Edits to a computed minibinder for a MoaD/ThiS family protein

The target is a MoaD/ThiS family protein from Staphylothermus marinus, and the binder is a minibinder of 87 residues.
Target sequence: MKIRVKYLMWLRDKIGVESEEYVFDREITLRELINLLKNKHVNLEKFLDRGFNVEDSIIIIVNGKSINQNLDYVLNNNDEVVLLPPVSGG
Starting binder sequence: DEAFRELKEYYKEDVIYLIKVFGSGKAGEALEEWLRLPIRENRDMRRIFKEVAEELAEDGDEELKEIARRFLERYREVFEEAEAEDQ

In silico complex, binder last:
């Protein structure tokens, strides 16, 4: 199972990469992916542990639509997960 | 001006992606709220979104033109309100 992750806008600068690909041998939830990303990119942790305040929290888009932060969403093969940074200052 | 043009080019592909999402009508409530904040409070981001969408509406392929026009129409009030506040 292959998942693409993209970091948009100024989040790309904070992470240092534009996109990543992850391959898993089983189905994973968005929660499992988010935990993996927090471990790989330490500077994401503070933005991913926040509530759903758009000023302080990363917004997650799956396949071109917001999933309303449903972390139990089960990802499918070739899903694209796009992260938008918090709105606060550029 | 050179700084702005560099900023616009740096974010252009990301902004095109977002214009497609917003113009397609697939954005949810949280993503809609996200868009309104940079347009209202960040003059540079507002310019980038507007200029890129206008360029796509004029010079994109037919699908992109339609999506960009829908984006501009859907969010026209947000842009107009923000521009009025800058005066």
């Amino acid at each position: 199972m292959k998942i693409r992750v993209k970091y948009l806008m100024w989040l790309r600068d904070k992470i240092g990469v534009e996109s990543e690909e992850y391959v898993f041998d089983r189905e994973i939830t968005l929660r499992e992916l988010i935990n993996l990303l927090k471990n790989k990119h330490v500077n994401l942790e503070k933005f991913l542990d926040r509530g759903f305040n758009v000023e302080d929290s990363i917004i997650i888009i799956v396949n071109g639509k917001s999933i309303n932060q449903n972390l139990d969403y089960v990802l499918n093969n070739n899903d694209e997960v796009v992260l938008l940074p918090p709105v606060s200052g550029g | 001006d050179e700084a702005f043009r560099e900023l616009k080019e740096y974010y252009k592909e990301d902004v095109i992606y977002l214009i497609k999402v917003f113009g397609s009508g697939k954005a949810g409530e949280a993503l809609e709220e996200w868009l309104r904040l940079p347009i209202r409070e960040n003059r540079d981001m507002r310019r980038i979104f507007k200029e890129v969408a206008e360029e796509l509406a004029e010079d994109g392929d037919e699908e992109l033109k339609e999506i960009a026009r829908r984006f501009l129409e859907r969010y026209r009030e947000v842009f107009e309100e923000a521009e009025a506040e800058d005066q």
Nothing here was measured in a laboratory: the structures and the effects of every edit are computed predictions.

The first mutant was Y11F, with the starting design as the baseline. Tyr11 sits on the binder's helix 1, where it packed on the target's Met9. By the score the edit was harmless, neither better nor worse, and the baseline stayed as it was. Phe11 still packed on Met9. The likely reason is that the aromatic ring does the work here, and the hydroxyl adds little.

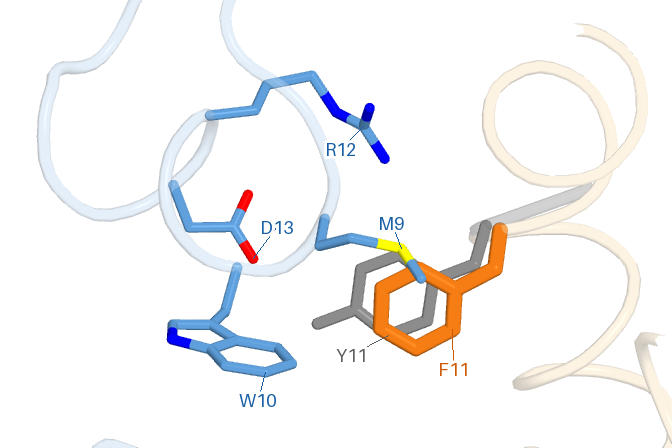
Y11F on the binder, with the old side chain in gray, the new one in orange and the target's Met9, Trp10, Arg12 and Asp13 in blue. The close-ups each come from a single predicted structure, whose polar contacts are dashed; only those that persist from model to model count as bonds in the text.

Next came W34D, on helix 2. Trp34 packed on the target's Ile59, Leu84 and Val87, and its side chain hydrogen-bonded to the backbone of Pro85. This edit was predicted to impair binding, so the baseline did not change. Asp34 kept only Ile59, although the binder's Phe49 now reached Met9. A short, charged side chain probably cannot replace a broad aromatic one against such apolar neighbors.

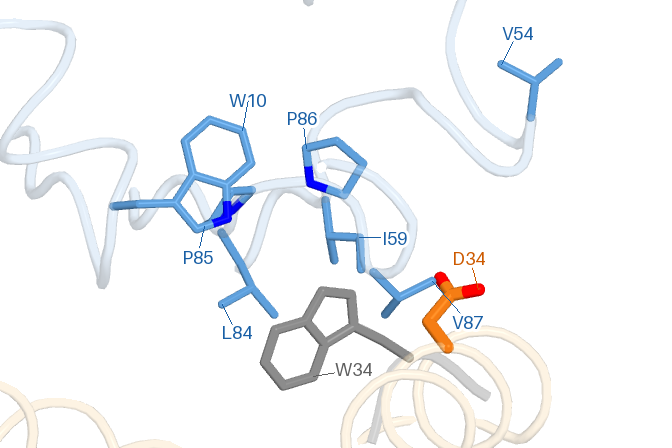
W34D, shown with the target's Trp10, Val54, Ile59, Leu84, Pro85, Pro86 and Val87.

The third mutant joined two edits, L37G/M45I. Leu37, on helix 2, made only slight contact with the target's Glu55 and Val87, while Met45, on helix 3, packed on Met9. The modelled interface neither improved nor deteriorated, and the baseline was kept. Gly37 had no lasting contact with the target, and Ile45 still packed on Met9. Perhaps one apolar side chain simply stood in for another at position 45, while position 37 had little to lose.

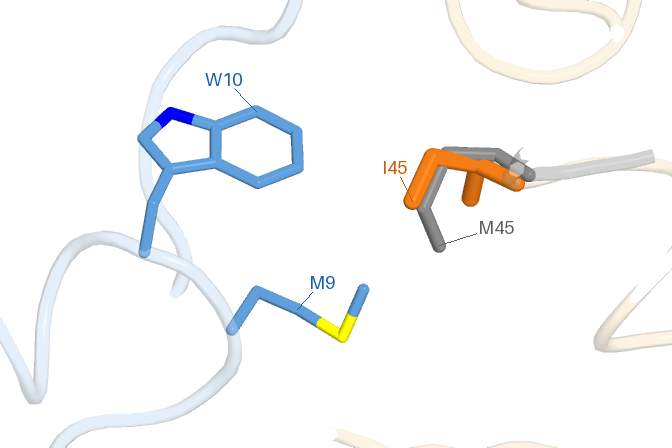
The M45I edit, shown with the target's Met9 and Trp10.

P38A was tried next. Pro38, on helix 2, packed on the target's Val87. The mutant was superior by the score, and P38A was carried forward into a new baseline. Ala38 still packed on Val87, and the binder's Ala30 now packed on Phe52. One plausible reason is that alanine generally suits a helix better than proline does.

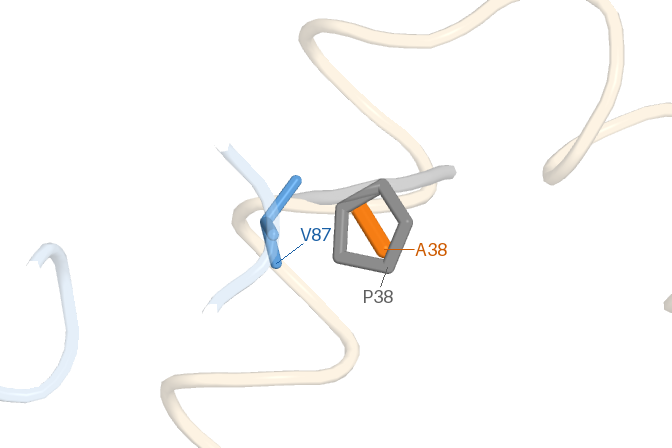
P38A, shown with the target's Val87.

On this new baseline, Y11R returned to helix 1, where Tyr11 packed on Met9. The edit was predicted to be harmless, with no real gain or loss, and it was not carried forward. Arg11 left Met9, packed on the target's Arg12 and formed a salt bridge with Asp13. Meanwhile the neighboring Tyr10 lost its contacts with those same two residues. The new salt bridge may have been offset by those losses and by the like charge of Arg12.

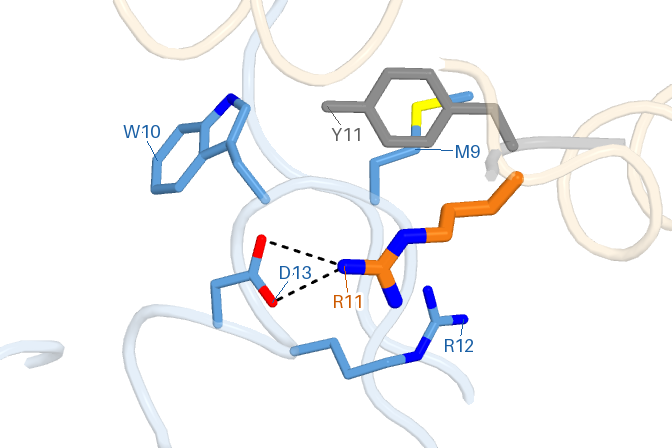
Y11R, shown with the target's Met9, Trp10, Arg12 and Asp13.

Y10K changed the residue next door. Tyr10 packed on the target's Arg12 and Asp13, hydrogen-bonded to Asp13, and made a further hydrogen bond to Arg12 through its own backbone. By the score, mutant and baseline were about level, so the baseline stood. Lys10 kept the backbone hydrogen bond and paired with Asp13 in a salt bridge. Elsewhere, Trp34 and Phe49 gained Met9, while Ala38 lost Val87. A positive charge facing Asp13 seems a fair exchange for tyrosine's packing and hydrogen bond.

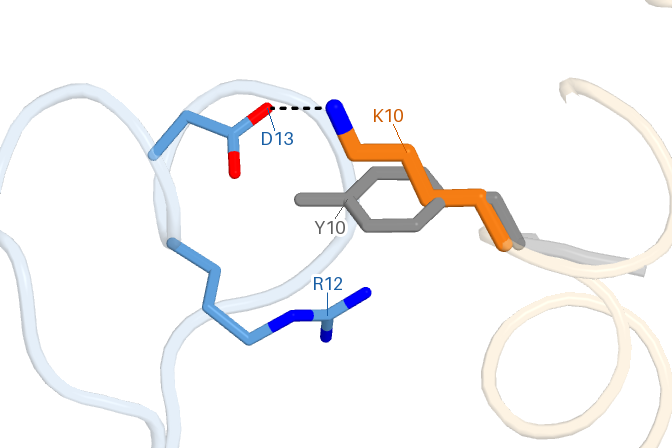
Y10K, shown with the target's Arg12 and Asp13.

The following mutant was D14W, one turn further along helix 1. Asp14 packed on the target's Leu8 and Met9, its side chain hydrogen-bonded to the backbone of Met9, and it formed a salt bridge with Arg12. The modelled interface deteriorated, and the edit was dropped. Trp14 packed on Leu8 alone. Tryptophan has no negative charge to offer Arg12, which probably accounts for much of the loss.

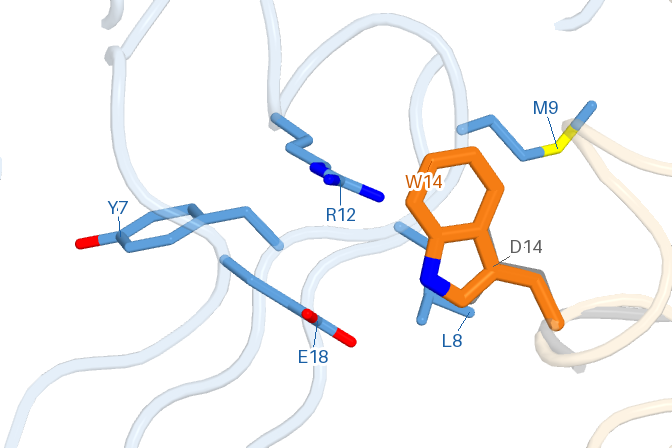
D14W, shown with the target's Tyr7, Leu8, Met9, Arg12 and Glu18.

K26E/L31Y paired a loop edit with one on helix 2. Lys26 lay at the edge of the interface, with slight contact to the target's Gly64 and Lys65. Leu31 packed on Ile59, Ile61 and Ser66. Together the edits were predicted to be strongly harmful, and the baseline remained. Glu26 made only slight contact with Gly64, and Tyr31 packed on Ile61 and Gly64. Also gone were Tyr10's packing on Arg12, Val21's packing on Gly64 and a hydrogen bond from Ala27's backbone to Ser66. The larger, more polar tyrosine may fit poorly where leucine sat, but the pair does not show which edit did the harm.

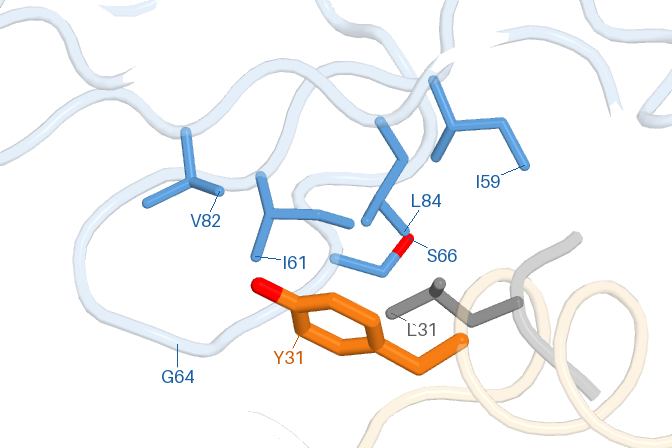
The L31Y edit, shown with the target's Ile59, Ile61, Gly64, Ser66, Val82 and Leu84.

L18F/L37A came next. Leu18, on helix 1, packed on the target's Leu8 and Leu84; Leu37 made slight contact with Glu55 and Val87. This mutant was far inferior by the score, leaving the baseline in place. Phe18 held both leucines and added Met9, and Ala37 only grazed Val87. However, Val21 lost Gly64, Ala27 lost its backbone hydrogen bond to Ser66, and Ala30 lost Phe52. Phenylalanine's extra bulk may have disturbed the fit, though the two edits were not tested apart.

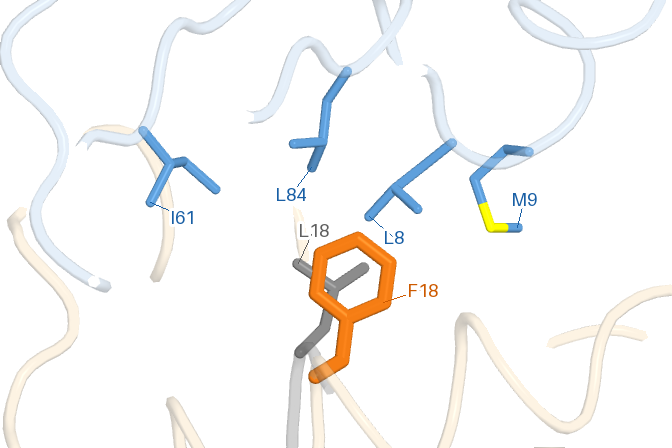
The L18F edit, shown with the target's Leu8, Met9, Ile61 and Leu84.

With E33K, a charge on helix 2 was reversed. Glu33 packed on the target's Val54. The edit was predicted to be harmless, about equal to the baseline, which did not change. Lys33 packed on Val54 as well. Both side chains have a carbon chain that can cover a valine, so the sign of the charge probably matters little here.

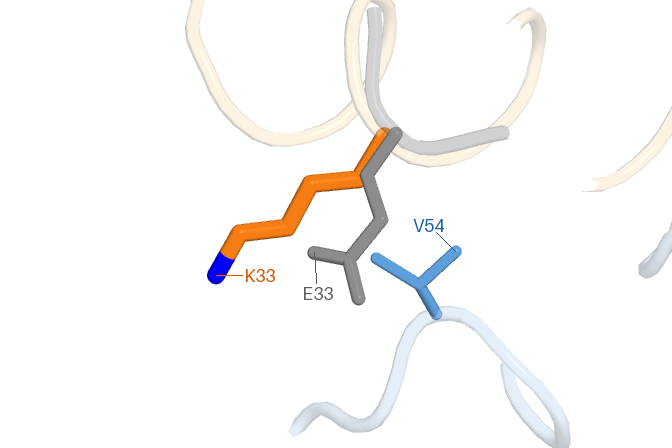
E33K, shown with the target's Val54.

Y17K/L31F touched helices 1 and 2 together. Tyr17 packed on the target's Leu8 and Val82, and Leu31 on Ile59, Ile61 and Ser66. The modelled interface deteriorated badly, and neither edit was kept. The model could not place either new side chain with confidence, so the contacts do not explain the result or divide the blame.

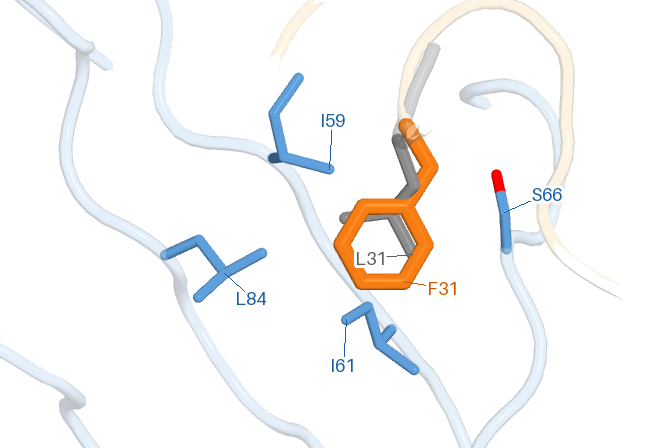
The L31F edit, shown with the target's Ile59, Ile61, Ser66 and Leu84.

Y10W/D14M again altered helix 1. In the baseline, Tyr10 packed on Arg12 and Asp13 and hydrogen-bonded to Asp13, while Asp14 held Met9's backbone and the charge of Arg12. The double mutant was predicted to impair binding severely, and the baseline stood. Trp10 kept its packing and its backbone hydrogen bond to Arg12, but not the hydrogen bond to Asp13. Met14 packed on Leu8, Met9 and Arg12, and Leu31 lost Ser66. Methionine can pack, but it cannot form a salt bridge with arginine, which may be part of the cost.

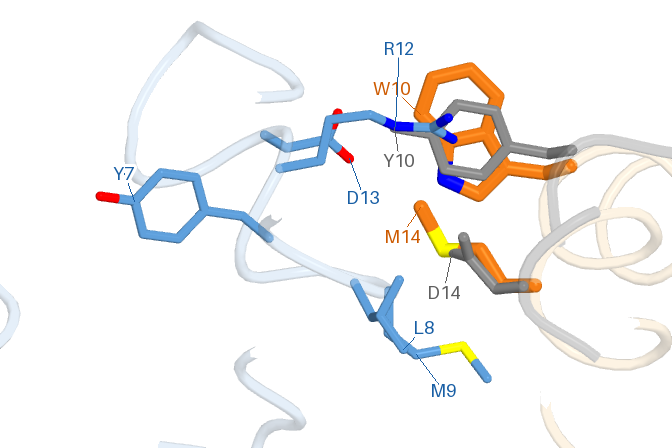
Y10W/D14M, shown with the target's Tyr7, Leu8, Met9, Arg12 and Asp13.

In L18D/L31R, two leucines became charged residues. Leu18 packed on the target's Leu8 and Leu84, and Leu31 on Ile59, Ile61 and Ser66. By the score this mutant was far inferior, and the baseline was retained. Neither new side chain had a reliable modelled position. Charge is generally costly to bury among apolar residues, which may be the reason, but the two edits' shares are unknown.

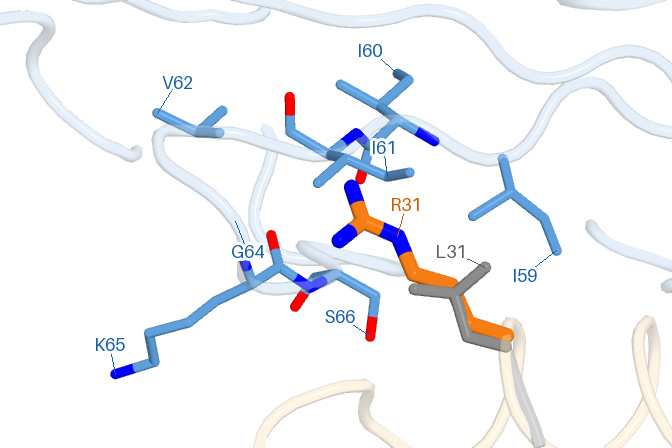
The L31R edit, with the variant laid onto the earlier design's pose, shown with the target's Ile59, Ile60, Ile61, Val62, Gly64, Lys65 and Ser66.

Y10W was then tested alone, replacing the same Tyr10 contacts with Arg12 and Asp13. It was predicted to be harmless, level with the baseline, and was not carried forward. Trp10 kept only the backbone hydrogen bond to Arg12, while Trp34 gained Met9. Set beside the earlier double mutant, this suggests that D14M, alone or in combination, caused most of that large loss.

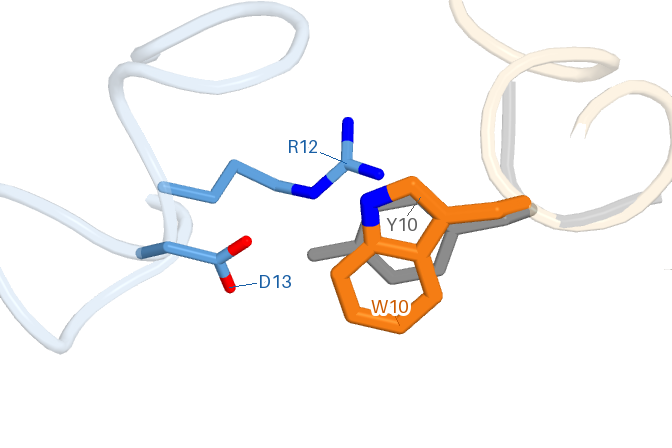
Y10W, shown with the target's Arg12 and Asp13.

R43P fell on helix 3, where Arg43 had no lasting contact with the target. The score barely moved, and the baseline stayed. Pro43 had no lasting contact either, so there was probably nothing at the interface to gain or lose.

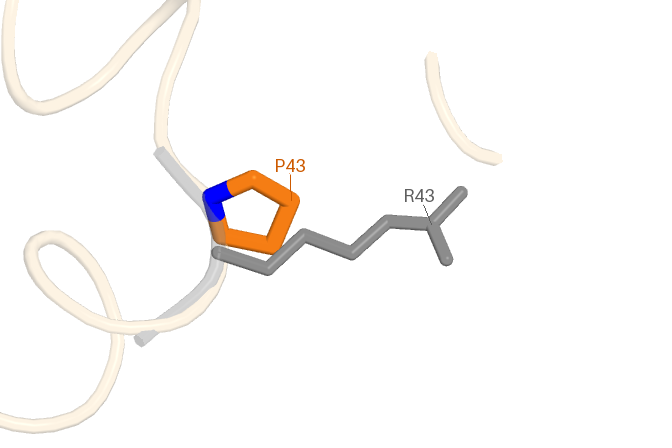
R43P, with no target residue close enough to be drawn.

K26G/A30D combined a loop edit with one on helix 2. Lys26 made slight contact with the target's Gly64 and Lys65, and Ala30 packed on Phe52. The pair was predicted to improve binding, and both edits entered the baseline. Gly26 formed a backbone-to-backbone hydrogen bond with Ser66. Asp30 packed on Phe52, Ile59 and Asn68, and hydrogen-bonded to Ser66 and Gln69, with another hydrogen bond from its backbone to Asn68. Gly28's backbone took over from Ala27's in bonding to Ser66, and Trp34 gained Met9. A polar, charged side chain likely suits this polar patch, though the pair leaves each edit's share open.

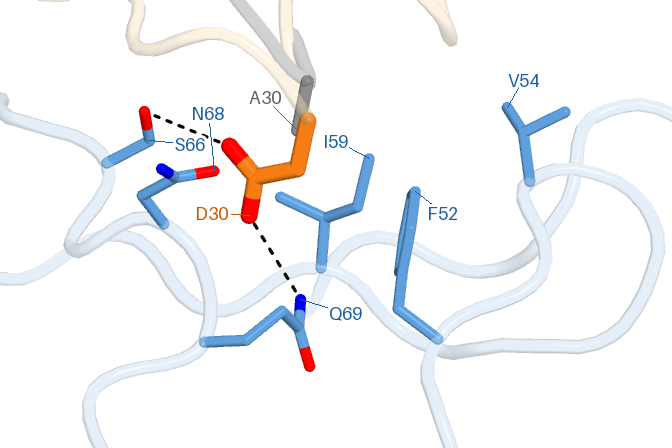
The A30D edit, shown with the target's Phe52, Val54, Ile59, Ser66, Asn68 and Gln69.

That last baseline is the overall best, carrying P38A, K26G and A30D, and it is predicted to be far superior to the starting design.
Final binder sequence: DEAFRELKEYYKEDVIYLIKVFGSGGAGEDLEEWLRLAIRENRDMRRIFKEVAEELAEDGDEELKEIARRFLERYREVFEEAEAEDQ

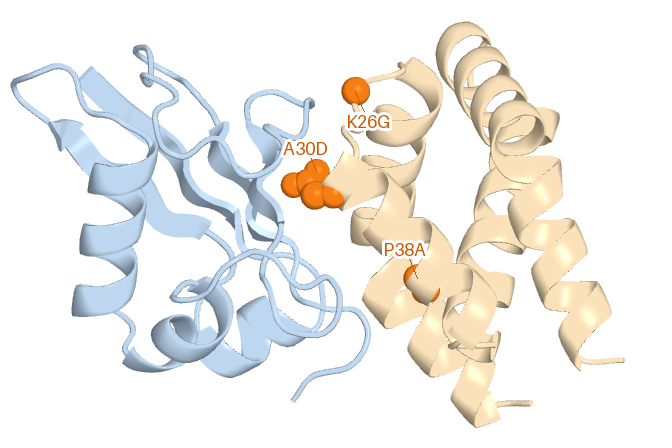
The whole final complex, with the target in pale blue, the binder in pale orange and the side chains that differ from the start as orange spheres.

What, then, does this target want from a binder? The predictions favor a broad aromatic at position 34, where tryptophan covers the target's Ile59, Leu84 and Val87, and an aspartate at 14, which answers Arg12 and holds the backbone of Met9. They also favor leucine at 18 and 31, against the target's apolar residues. Every replacement tried there did badly, but always alongside another edit, so that lesson is less certain. Tyr17 is in the same position, having been changed only together with Leu31.

Near the target's Ser66, Asn68 and Gln69, the predictions favor glycine at 26 with aspartate at 30, as a pair. At 38, alanine is preferred to proline. Positions 10, 11 and 33 accept quite different side chains, and 43 appears to be a bystander. Changes at 37 and 45 made together were also tolerated. Above all, the predictions advise against giving up the aspartate at 14 or the tryptophan at 34, and suggest caution about putting charge or extra bulk in place of the leucines at 18 and 31.